# Varying an antibody Fv against a plant dynein light chain

The target is a dynein light chain from a flowering plant (Magnoliopsida).

Target sequence: MEEAEKELERRSKFLNSLIQQKKKAAIESEHEHESSLKVDVRACDMPLPLQNRAFQCARLYLESMPPANKLDSKRLALALKKEFDSSYGPAWHCIVGTSFGSYVTHSVGGFLYFSIDKVYILLFKTAVEPLDH

Starting Fv, with its heavy and light chains each numbered sequentially: VH: QITLKESGPTLVKPTQTLTLTCSFSGFSLSENFVVVGWIRQPPGKALEWLALIFGRVSKYHTTSLKTRLTISKDTSKNQVVLTMTNMDPVDTATYYCARMWVDLDTLGSKFDIWGQGTTVTVSS VL: ELVLTQPPSVSAAPGQKVTISCSGSSSNFAFTYVSWYQQLPGTAPKLLIYDDNKRASGIPDRFSGSKSGTSATLGITGLQTGDEADYYCGTVVIASMAAVFGGGTELTVL

The predicted pose of the binder on its target:
Amino acid sequence: MEEAEKELERRSKFLNSLIQQKKKAAIESEHEHESSLKVDVRACDMPLPLQNRAFQCARLYLESMPPANKLDSKRLALALKKEFDSSYGPAWHCIVGTSFGSYVTHSVGGFLYFSIDKVYILLFKTAVEPLDH
Amino acid sequence: QITLKESGPTLVKPTQTLTLTCSFSGFSLSENFVVVGWIRQPPGKALEWLALIFGRVSKYHTTSLKTRLTISKDTSKNQVVLTMTNMDPVDTATYYCARMWVDLDTLGSKFDIWGQGTTVTVSS
Amino acid sequence: ELVLTQPPSVSAAPGQKVTISCSGSSSNFAFTYVSWYQQLPGTAPKLLIYDDNKRASGIPDRFSGSKSGTSATLGITGLQTGDEADYYCGTVVIASMAAVFGGGTELTVL
Repeated sequence: MEEAEKELERRSKFLNSLIQQKKKAAIESEHEHESSLKVDVRACDMPLPLQNRAFQCARLYLESMPPANKLDSKRLALALKKEFDSSYGPAWHCIVGTSFGSYVTHSVGGFLYFSIDKVYILLFKTAVEPLDH
Repeated sequence: QITLKESGPTLVKPTQTLTLTCSFSGFSLSENFVVVGWIRQPPGKALEWLALIFGRVSKYHTTSLKTRLTISKDTSKNQVVLTMTNMDPVDTATYYCARMWVDLDTLGSKFDIWGQGTTVTVSS
Repeated sequence: ELVLTQPPSVSAAPGQKVTISCSGSSSNFAFTYVSWYQQLPGTAPKLLIYDDNKRASGIPDRFSGSKSGTSATLGITGLQTGDEADYYCGTVVIASMAAVFGGGTELTVL
């Protein structure tokens, strides 16, 4: 009887330890799945799917550039503009830098100002008429 | 010549944790940014993407397995590591690591260098 | 959630041309770049085509790729018995950073 109670107590402690390890692993796994460059939205008039696309394009660019290279703000701005013109139709505009002031007029649902990895990105849409008509 | 090689156990029991290592030859993870993915293939079945890790350690996992997967990079050992918890016989597959190349002008991506793969059997 | 659908198998005689299709399940497909991979029996996949229509280094020009807004196509001309393999289309959906592969197509050269 005393030996059976000690064995049950050992098994109970072991099972509880396994439960706590699984809970901790699940919490840590969720935190690691969110391990990406943090985005800070500073001003926005844009549907969430388009916002997320802008964030992931910026992350992909910044994570894929060589670490010794200075940020090429013009190249990143062009990549974002091309992606949005191709995906959502023209005309998108993009400004990238570490310090700038801006005021812009934009189409409804076509404005996003955010920062990522100390880089500031302004992405906005306007209506344009082709000049060659 | 840049090459990737997977290593790890070939036999794992149900409920155990699988740890796979992708080792690089021909360049250094400490001096270069690289995007690495893990892809598996059950016998006679299609390729299934599992996870990506970027050079600055951003990580992405396939939704159906994200609670079971951990991906990490060890630059001192020139390795990328995949851990998969609670293995089941349906997880029996060949596991590949591959380098993903990203074109910074277009943001197009491709898996241009693959390891040979390591076959993992999950059985009692 | 993007799913890529390929025919399970195709066949053609040596010297002929074959095409393998890859269809996207959602409008997100139009915003992706498609790659094609060859997997010879018992080997790892090998990149053939990237960015819809560009050949990887060392790939002969009898392999070609194209893409419309609804599907992508791998073309193989001058078929050889060594072309018998499984062929996969794949892409990365930037919005979710998810890599997606098609179900694969088994090519038989008769």

All structures and binding outcomes described here are computed predictions, not measurements.

## Step 1: heavy Gly55 to Val

Heavy Gly55, in CDR-H2, only grazes target Glu63. With Val here, predicted binding is greatly reduced, so the starting design remains the baseline. The variant has no reliable modelled pose. A branched side chain may crowd the target or strain the loop.

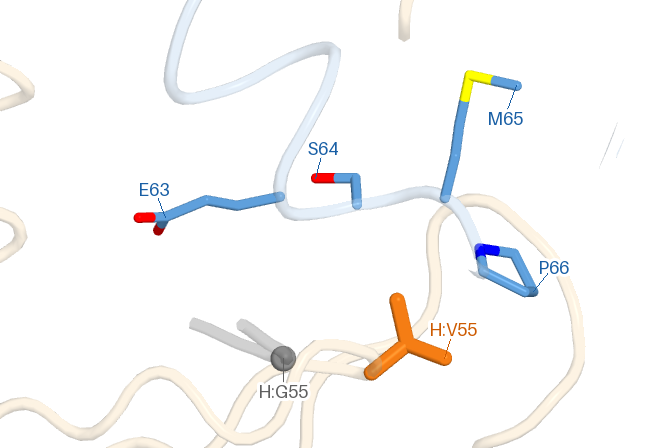
Heavy Gly55 to Val near target Glu63, Ser64, Met65 and Pro66, with the old residue gray, the new one orange and the target's residues blue. Each close-up shows one of several predicted models, with close polar atoms joined by dashes; the text counts only contacts that most of the models share.

## Step 2: heavy Ser58 to His

Heavy Ser58, also in CDR-H2, sits against target Ser36 and Glu63 and hydrogen bonds to the latter. His reduces predicted binding sharply and is dropped. The complex cannot be modelled with confidence, but a ring is plausibly too bulky where a small hydroxyl fits.

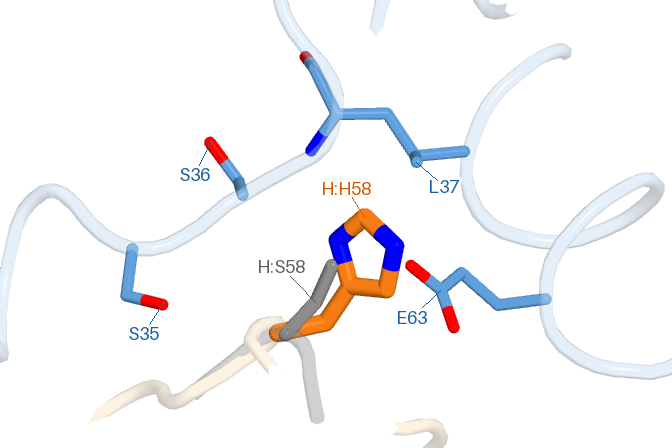
Heavy Ser58 to His, overlaid on the baseline pose, near target Ser35, Ser36, Leu37 and Glu63.

## Step 3: light Ile94 to Val

In CDR-L3, light Ile94 rests on Gln56, Cys57 and Leu60 of a target helix. Predicted binding is essentially unchanged with Val, and Ile stays. Val keeps the first two contacts but misses Leu60. Heavy Leu107 also loses target Leu60, and heavy Tyr60 its hydrogen bond to target Gln56. A slightly smaller hydrophobic group apparently suffices.

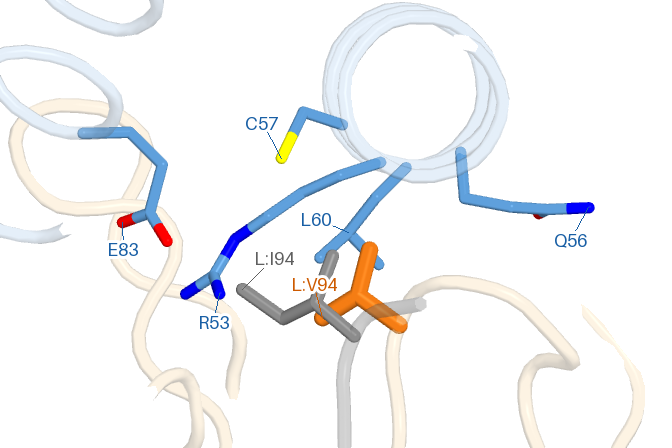
Light Ile94 to Val near target Gln56, Cys57 and Leu60.

## Step 4: heavy Val102 to Ile, light Met97 to Phe

Heavy Val102 in CDR-H3 touches target Leu60 and Ser64, while light Met97 in CDR-L3 touches target Gln56 and Leu60. Together the substitutions greatly reduce predicted binding, and neither is kept. No dependable pose emerges. Two larger side chains may overcrowd Leu60, though either could be responsible alone.

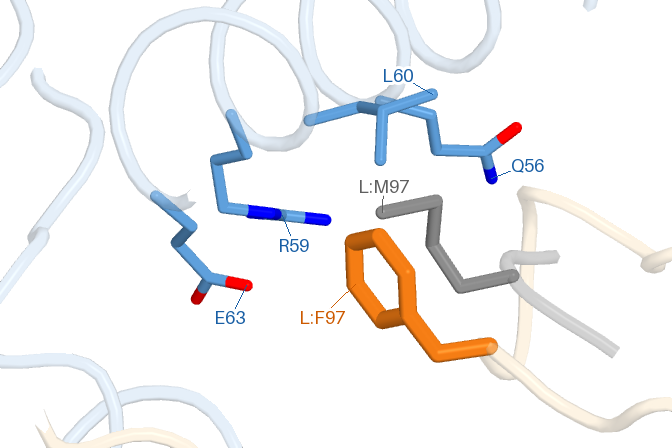
Light Met97 to Phe near target Gln56, Arg59, Leu60 and Glu63.

## Step 5: heavy Gly55 to Pro

Pro replaces the Gly that brushes target Glu63. Predicted binding is greatly improved, and this variant becomes the baseline.

The pose shifts, bringing heavy Pro55 against target Ser64 and light Met97 against target Arg59. Backbone hydrogen bonds from heavy Arg56 to target Glu63 and from heavy Lys59 to target Ser35 are lost, as is the packing of heavy Ser58 on Glu63. Pro's ring restricts the backbone, so it may hold CDR-H2 in a useful shape that Val does not support.

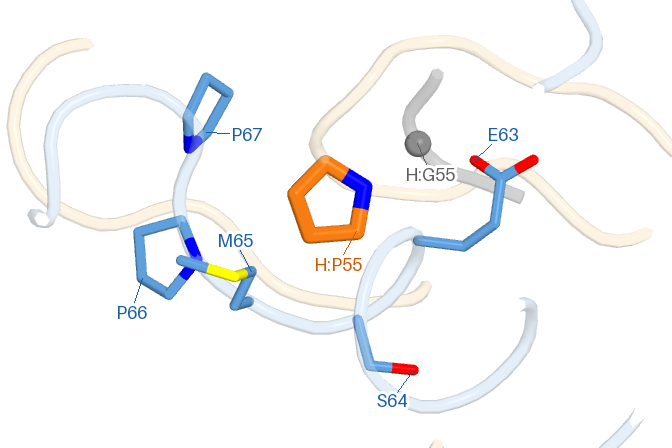
Heavy Gly55 to Pro near target residues Glu63 through Pro67.

## Step 6: heavy Phe33 to Gly, heavy Val102 to Leu

Heavy Phe33, in CDR-H1, now only skims target Pro66, and heavy Val102 lies on target Leu60 and Ser64. The pair leaves predicted binding about the same and is not carried forward.

In a shifted pose, Leu keeps Val's contacts and Gly forms a backbone hydrogen bond with target Ser64. Heavy Ser30 and Arg56 gain backbone hydrogen bonds to target Asn69 and Glu63, respectively, and heavy Pro55 reaches target Pro66. With no net gain, one substitution may be offsetting the other.

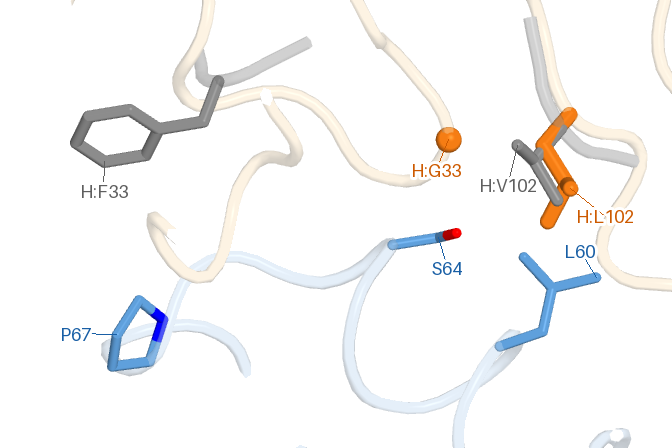
Heavy Val102 to Leu and heavy Phe33 to Gly near target Leu60, Ser64 and Pro67.

## Step 7: light Phe31 to Asp

Light Phe31, in CDR-L1, lies against target Arg53, Ser87 and Tyr88, and its backbone hydrogen bonds to Arg53. Predicted binding holds steady with Asp, so the baseline stands. The ring's packing disappears but the backbone bond survives, and heavy Arg56 and Ser58 gain packing on target Glu63. The aromatic ring seems dispensable.

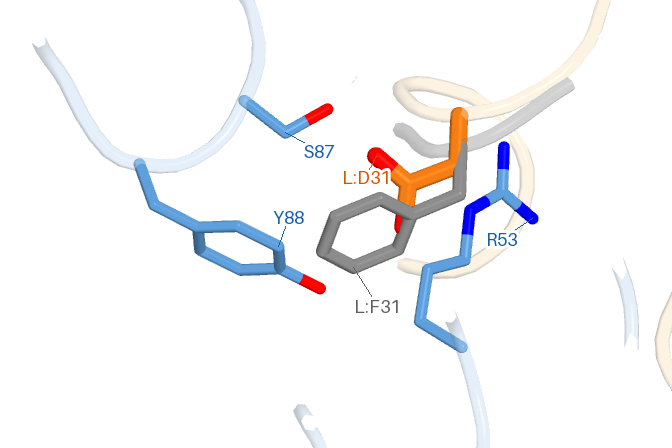
Light Phe31 to Asp near target Arg53, Ser87 and Tyr88.

## Step 8: heavy Arg56 to Thr

Heavy Arg56, in CDR-H2, touches target Leu37 and forms a salt bridge with target Asp117. Thr leaves predicted binding roughly unchanged and is not adopted. It settles on target Glu63, as does heavy Ser58. Heavy Lys59 gains a backbone hydrogen bond with target Glu34, and light Ile94 meets target Cys57. These contacts may compensate for the lost salt bridge.

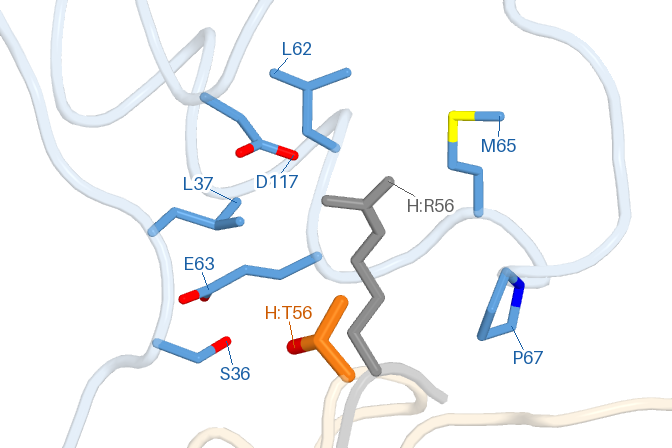
Heavy Arg56 to Thr near target Leu37, Glu63 and Asp117.

## Step 9: light Ser96 to Asn

Light Ser96, in CDR-L3, has only glancing contact with target His31. There is no real change in predicted binding with Asn, and Ser stays. The longer side chain rests on His31, while light Ile94 gains target Arg53 and Cys57. This extra packing appears to be worth little.

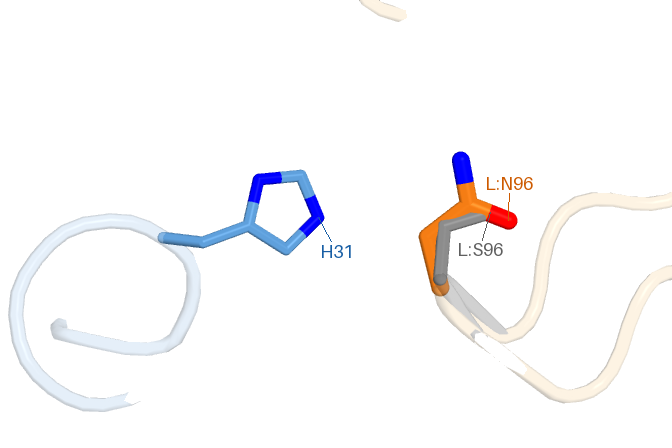
Light Ser96 to Asn near target His31.

## Step 10: light Phe31 to Leu, light Thr32 to Asp

Light Phe31 touches target Arg53, Ser87 and Tyr88, whereas its neighbor Thr32 has no consistent contact. Predicted binding is improved, and both substitutions enter the baseline.

Asp forms a salt bridge with target Arg53. Leu keeps the backbone bond and the packing on Arg53 and Ser87, but loses Tyr88. Elsewhere, heavy Arg56, heavy Ser58 and light Ile94 gain packing, while heavy Leu104 loses target Arg75. The new charge pair is a plausible cause, although neither substitution is tested alone.

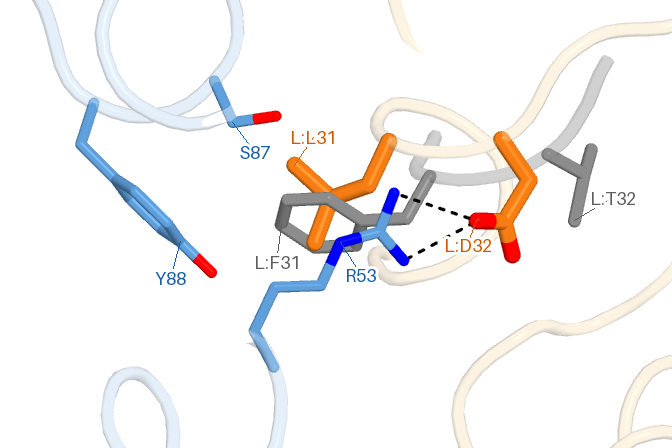
Light Phe31 to Leu and light Thr32 to Asp near target Arg53, Ser87 and Tyr88.

## Step 11: heavy Phe33 to Met, heavy Val102 to Leu

In this baseline, heavy Phe33 rests on target Pro66 and Pro67, and heavy Val102 on target Leu60 and Ser64. The result is a large reduction in predicted binding, and the pair is discarded.

Both new residues keep the same partners. Heavy Arg56 even gains a backbone hydrogen bond with target Glu63, and heavy Leu104 regains target Arg75. The contacts do not explain the loss.

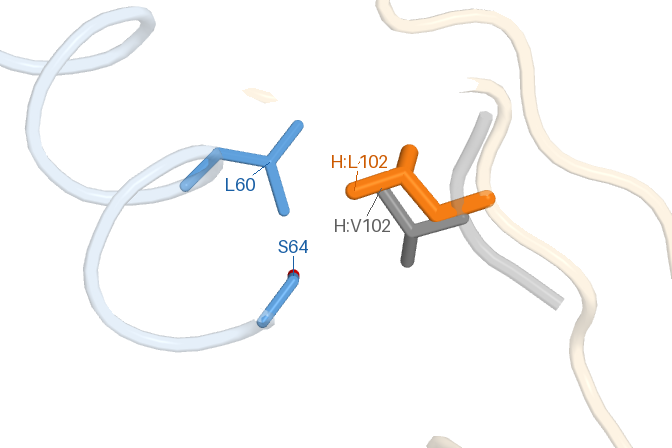
Heavy Val102 to Leu near target Leu60 and Ser64.

## Step 12: light Asp32 to Glu

Light Asp32 pairs with target Arg53. Lengthening it to Glu leaves predicted binding effectively unchanged, so Asp remains. Glu makes the same salt bridge, suggesting that the exact reach of the acid matters little.

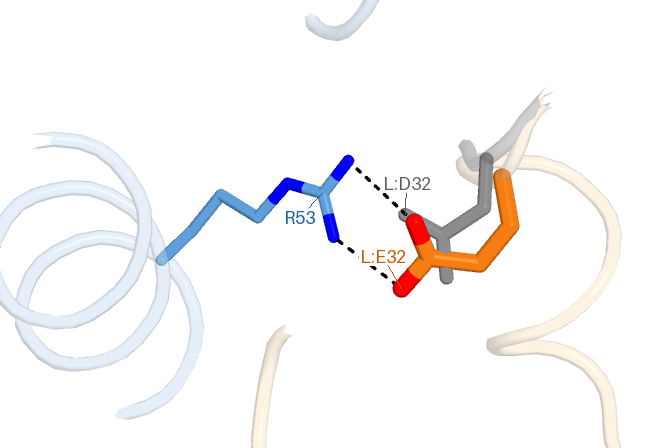
Light Asp32 to Glu near target Arg53.

## Step 13: heavy Phe33 to Gly

This substitution removes the ring that lies on target Pro66 and Pro67. It improves predicted binding and joins the baseline.

Heavy Gly33 hydrogen bonds to target Ser64, backbone to backbone. Heavy Ser30 and Asn32 gain hydrogen bonds to target Asn69, and heavy Pro55 meets target Met65, though heavy Arg56 and Ser58 lose some packing. Removing the side chain probably lets CDR-H1 approach the target loop more closely. This also hints that heavy Leu102 cancels a benefit in step 6, although the baselines differ.

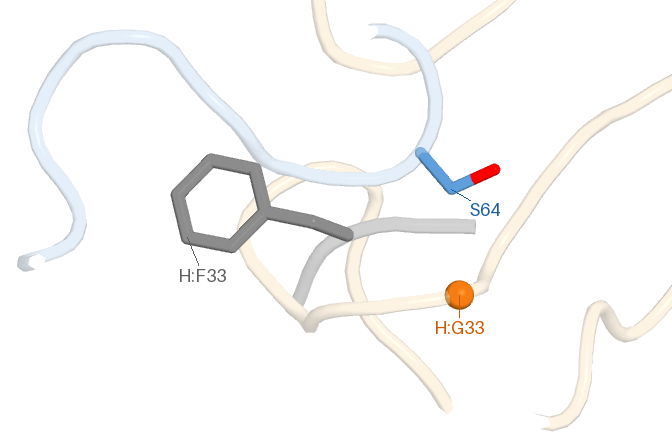
Heavy Phe33 to Gly near target Ser64, with the previous binder overlaid on the new pose.

## Step 14: heavy Tyr60 to Lys

Heavy Tyr60, in CDR-H2, now hydrogen bonds to target Glu63. With Lys, predicted binding is much the same, and Tyr is retained. Lys only brushes target Ser35, but Glu63 gains a salt bridge with heavy Arg56 and hydrogen bonds from the backbones of heavy Val57 and Ser58. The loop seems able to satisfy Glu63 in several ways.

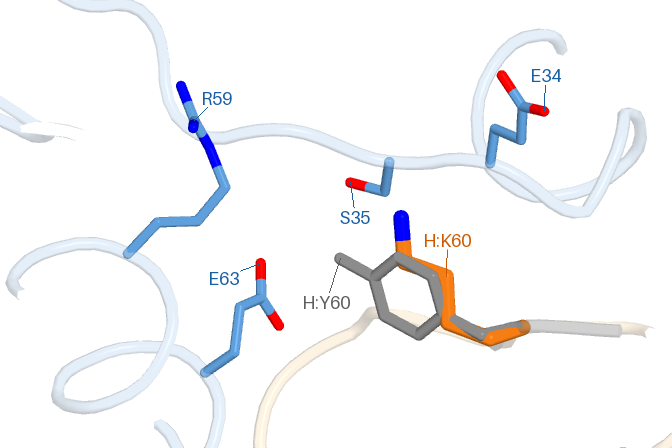
Heavy Tyr60 to Lys near target Glu34, Ser35, Arg59 and Glu63.

## Step 15: light Ala95 to Asn

Light Ala95, in CDR-L3, sits against target Gln56. Asn makes no appreciable difference to predicted binding and is not kept. It hydrogen bonds to target Arg53, while target Glu63 trades its bond with heavy Tyr60 for other CDR-H2 contacts. The new hydrogen bond may only repay the cost of taking polar groups out of water.

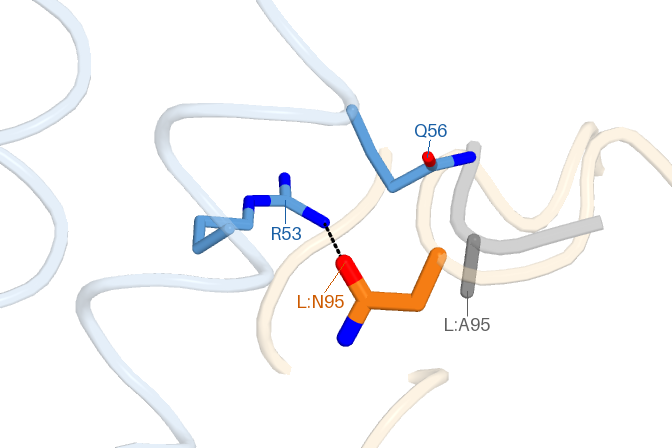
Light Ala95 to Asn near target Arg53 and Gln56.

## Step 16: heavy Arg56 to Val, light Ile94 to Gly

Heavy Arg56 touches target Leu37 and Glu63, bonds to the Glu63 backbone and pairs with target Asp117. Light Ile94 covers target Gln56, Cys57 and Leu60. Predicted binding is reduced, and the baseline stands.

Val keeps only the Glu63 contacts. Gly scarcely reaches Gln56, which light Ala95 also loses. Since Thr is tolerated at heavy position 56, the lost helix packing is the likelier cause, but the two effects are not separated.

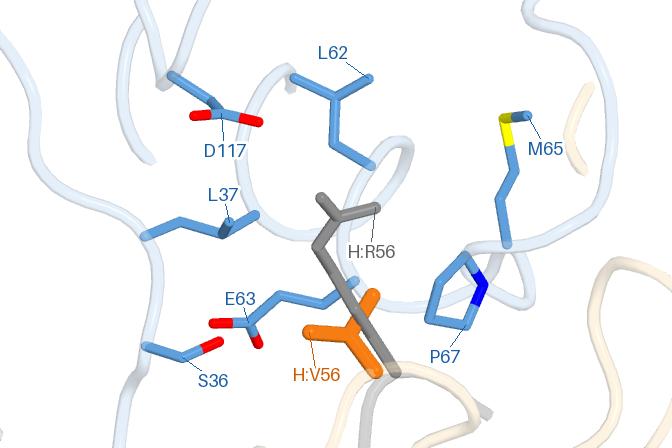
Heavy Arg56 to Val near target Leu37, Glu63 and Asp117.

## Step 17: heavy Ser58 to Lys, light Ile94 to Glu

Heavy Ser58 hydrogen bonds to target Glu63 and the backbone of target Glu34, while light Ile94 lies on target Gln56, Cys57 and Leu60. This combination reduces predicted binding and is set aside.

Lys keeps the Glu34 bond and lies against target Ser36 and Glu63, but neither it nor heavy Tyr60 now hydrogen bonds to Glu63. Light Glu94 forms a salt bridge with target Arg53 and keeps Leu60, but loses Gln56 and Cys57. The new charge pair probably fails to repay these losses, though either substitution could dominate.

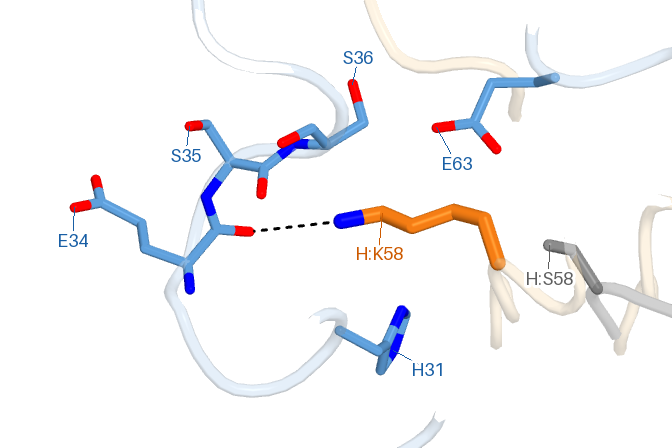
Heavy Ser58 to Lys near target Glu34, Ser36 and Glu63.

## The best design in the series

The step 13 variant ranks highest, with predicted binding greatly improved over the start. It carries heavy Phe33 to Gly, heavy Gly55 to Pro, light Phe31 to Leu and light Thr32 to Asp, and its interface is modelled with confidence.

Final sequence: VH: QITLKESGPTLVKPTQTLTLTCSFSGFSLSENGVVVGWIRQPPGKALEWLALIFPRVSKYHTTSLKTRLTISKDTSKNQVVLTMTNMDPVDTATYYCARMWVDLDTLGSKFDIWGQGTTVTVSS VL: ELVLTQPPSVSAAPGQKVTISCSGSSSNFALDYVSWYQQLPGTAPKLLIYDDNKRASGIPDRFSGSKSGTSATLGITGLQTGDEADYYCGTVVIASMAAVFGGGTELTVL

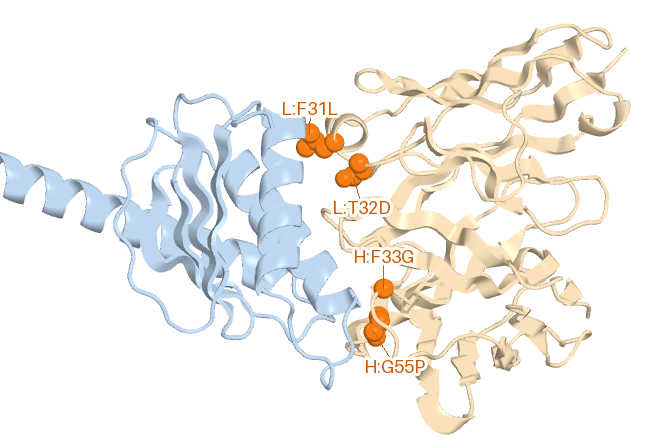
The final complex, with the target pale blue, the binder pale orange and the side chains that differ from the start as orange spheres.

## What this target wants from a binder

The predictions favor closely fitted hydrophobic packing on the target helix around Leu60 and Tyr61, supplied by heavy Phe54, Val102, Leu104 and Leu107 and light Ile94 and Met97. Ile or Val suits light position 94, whereas the pairs containing Gly or Glu there fare worse. No variant that enlarges heavy Val102 or light Met97 comes out ahead, though each carries a second substitution.

Along target Glu63 to Asn69, the predictions appear to reward backbone shape: Gly at heavy position 33, and Pro rather than Val at heavy position 55. Target Glu63 takes hydrogen bonds from CDR-H2, where small Ser is favored at heavy position 58 and bulky His is best avoided. Heavy Arg56 and Tyr60 are more forgiving.

The favored design also meets the target's arginines with acids, pairing heavy Asp105 with Arg75 and light Asp32 with Arg53, where Glu serves equally well. The predictions favor placing such a charge on a previously idle position over trading away helix packing for it.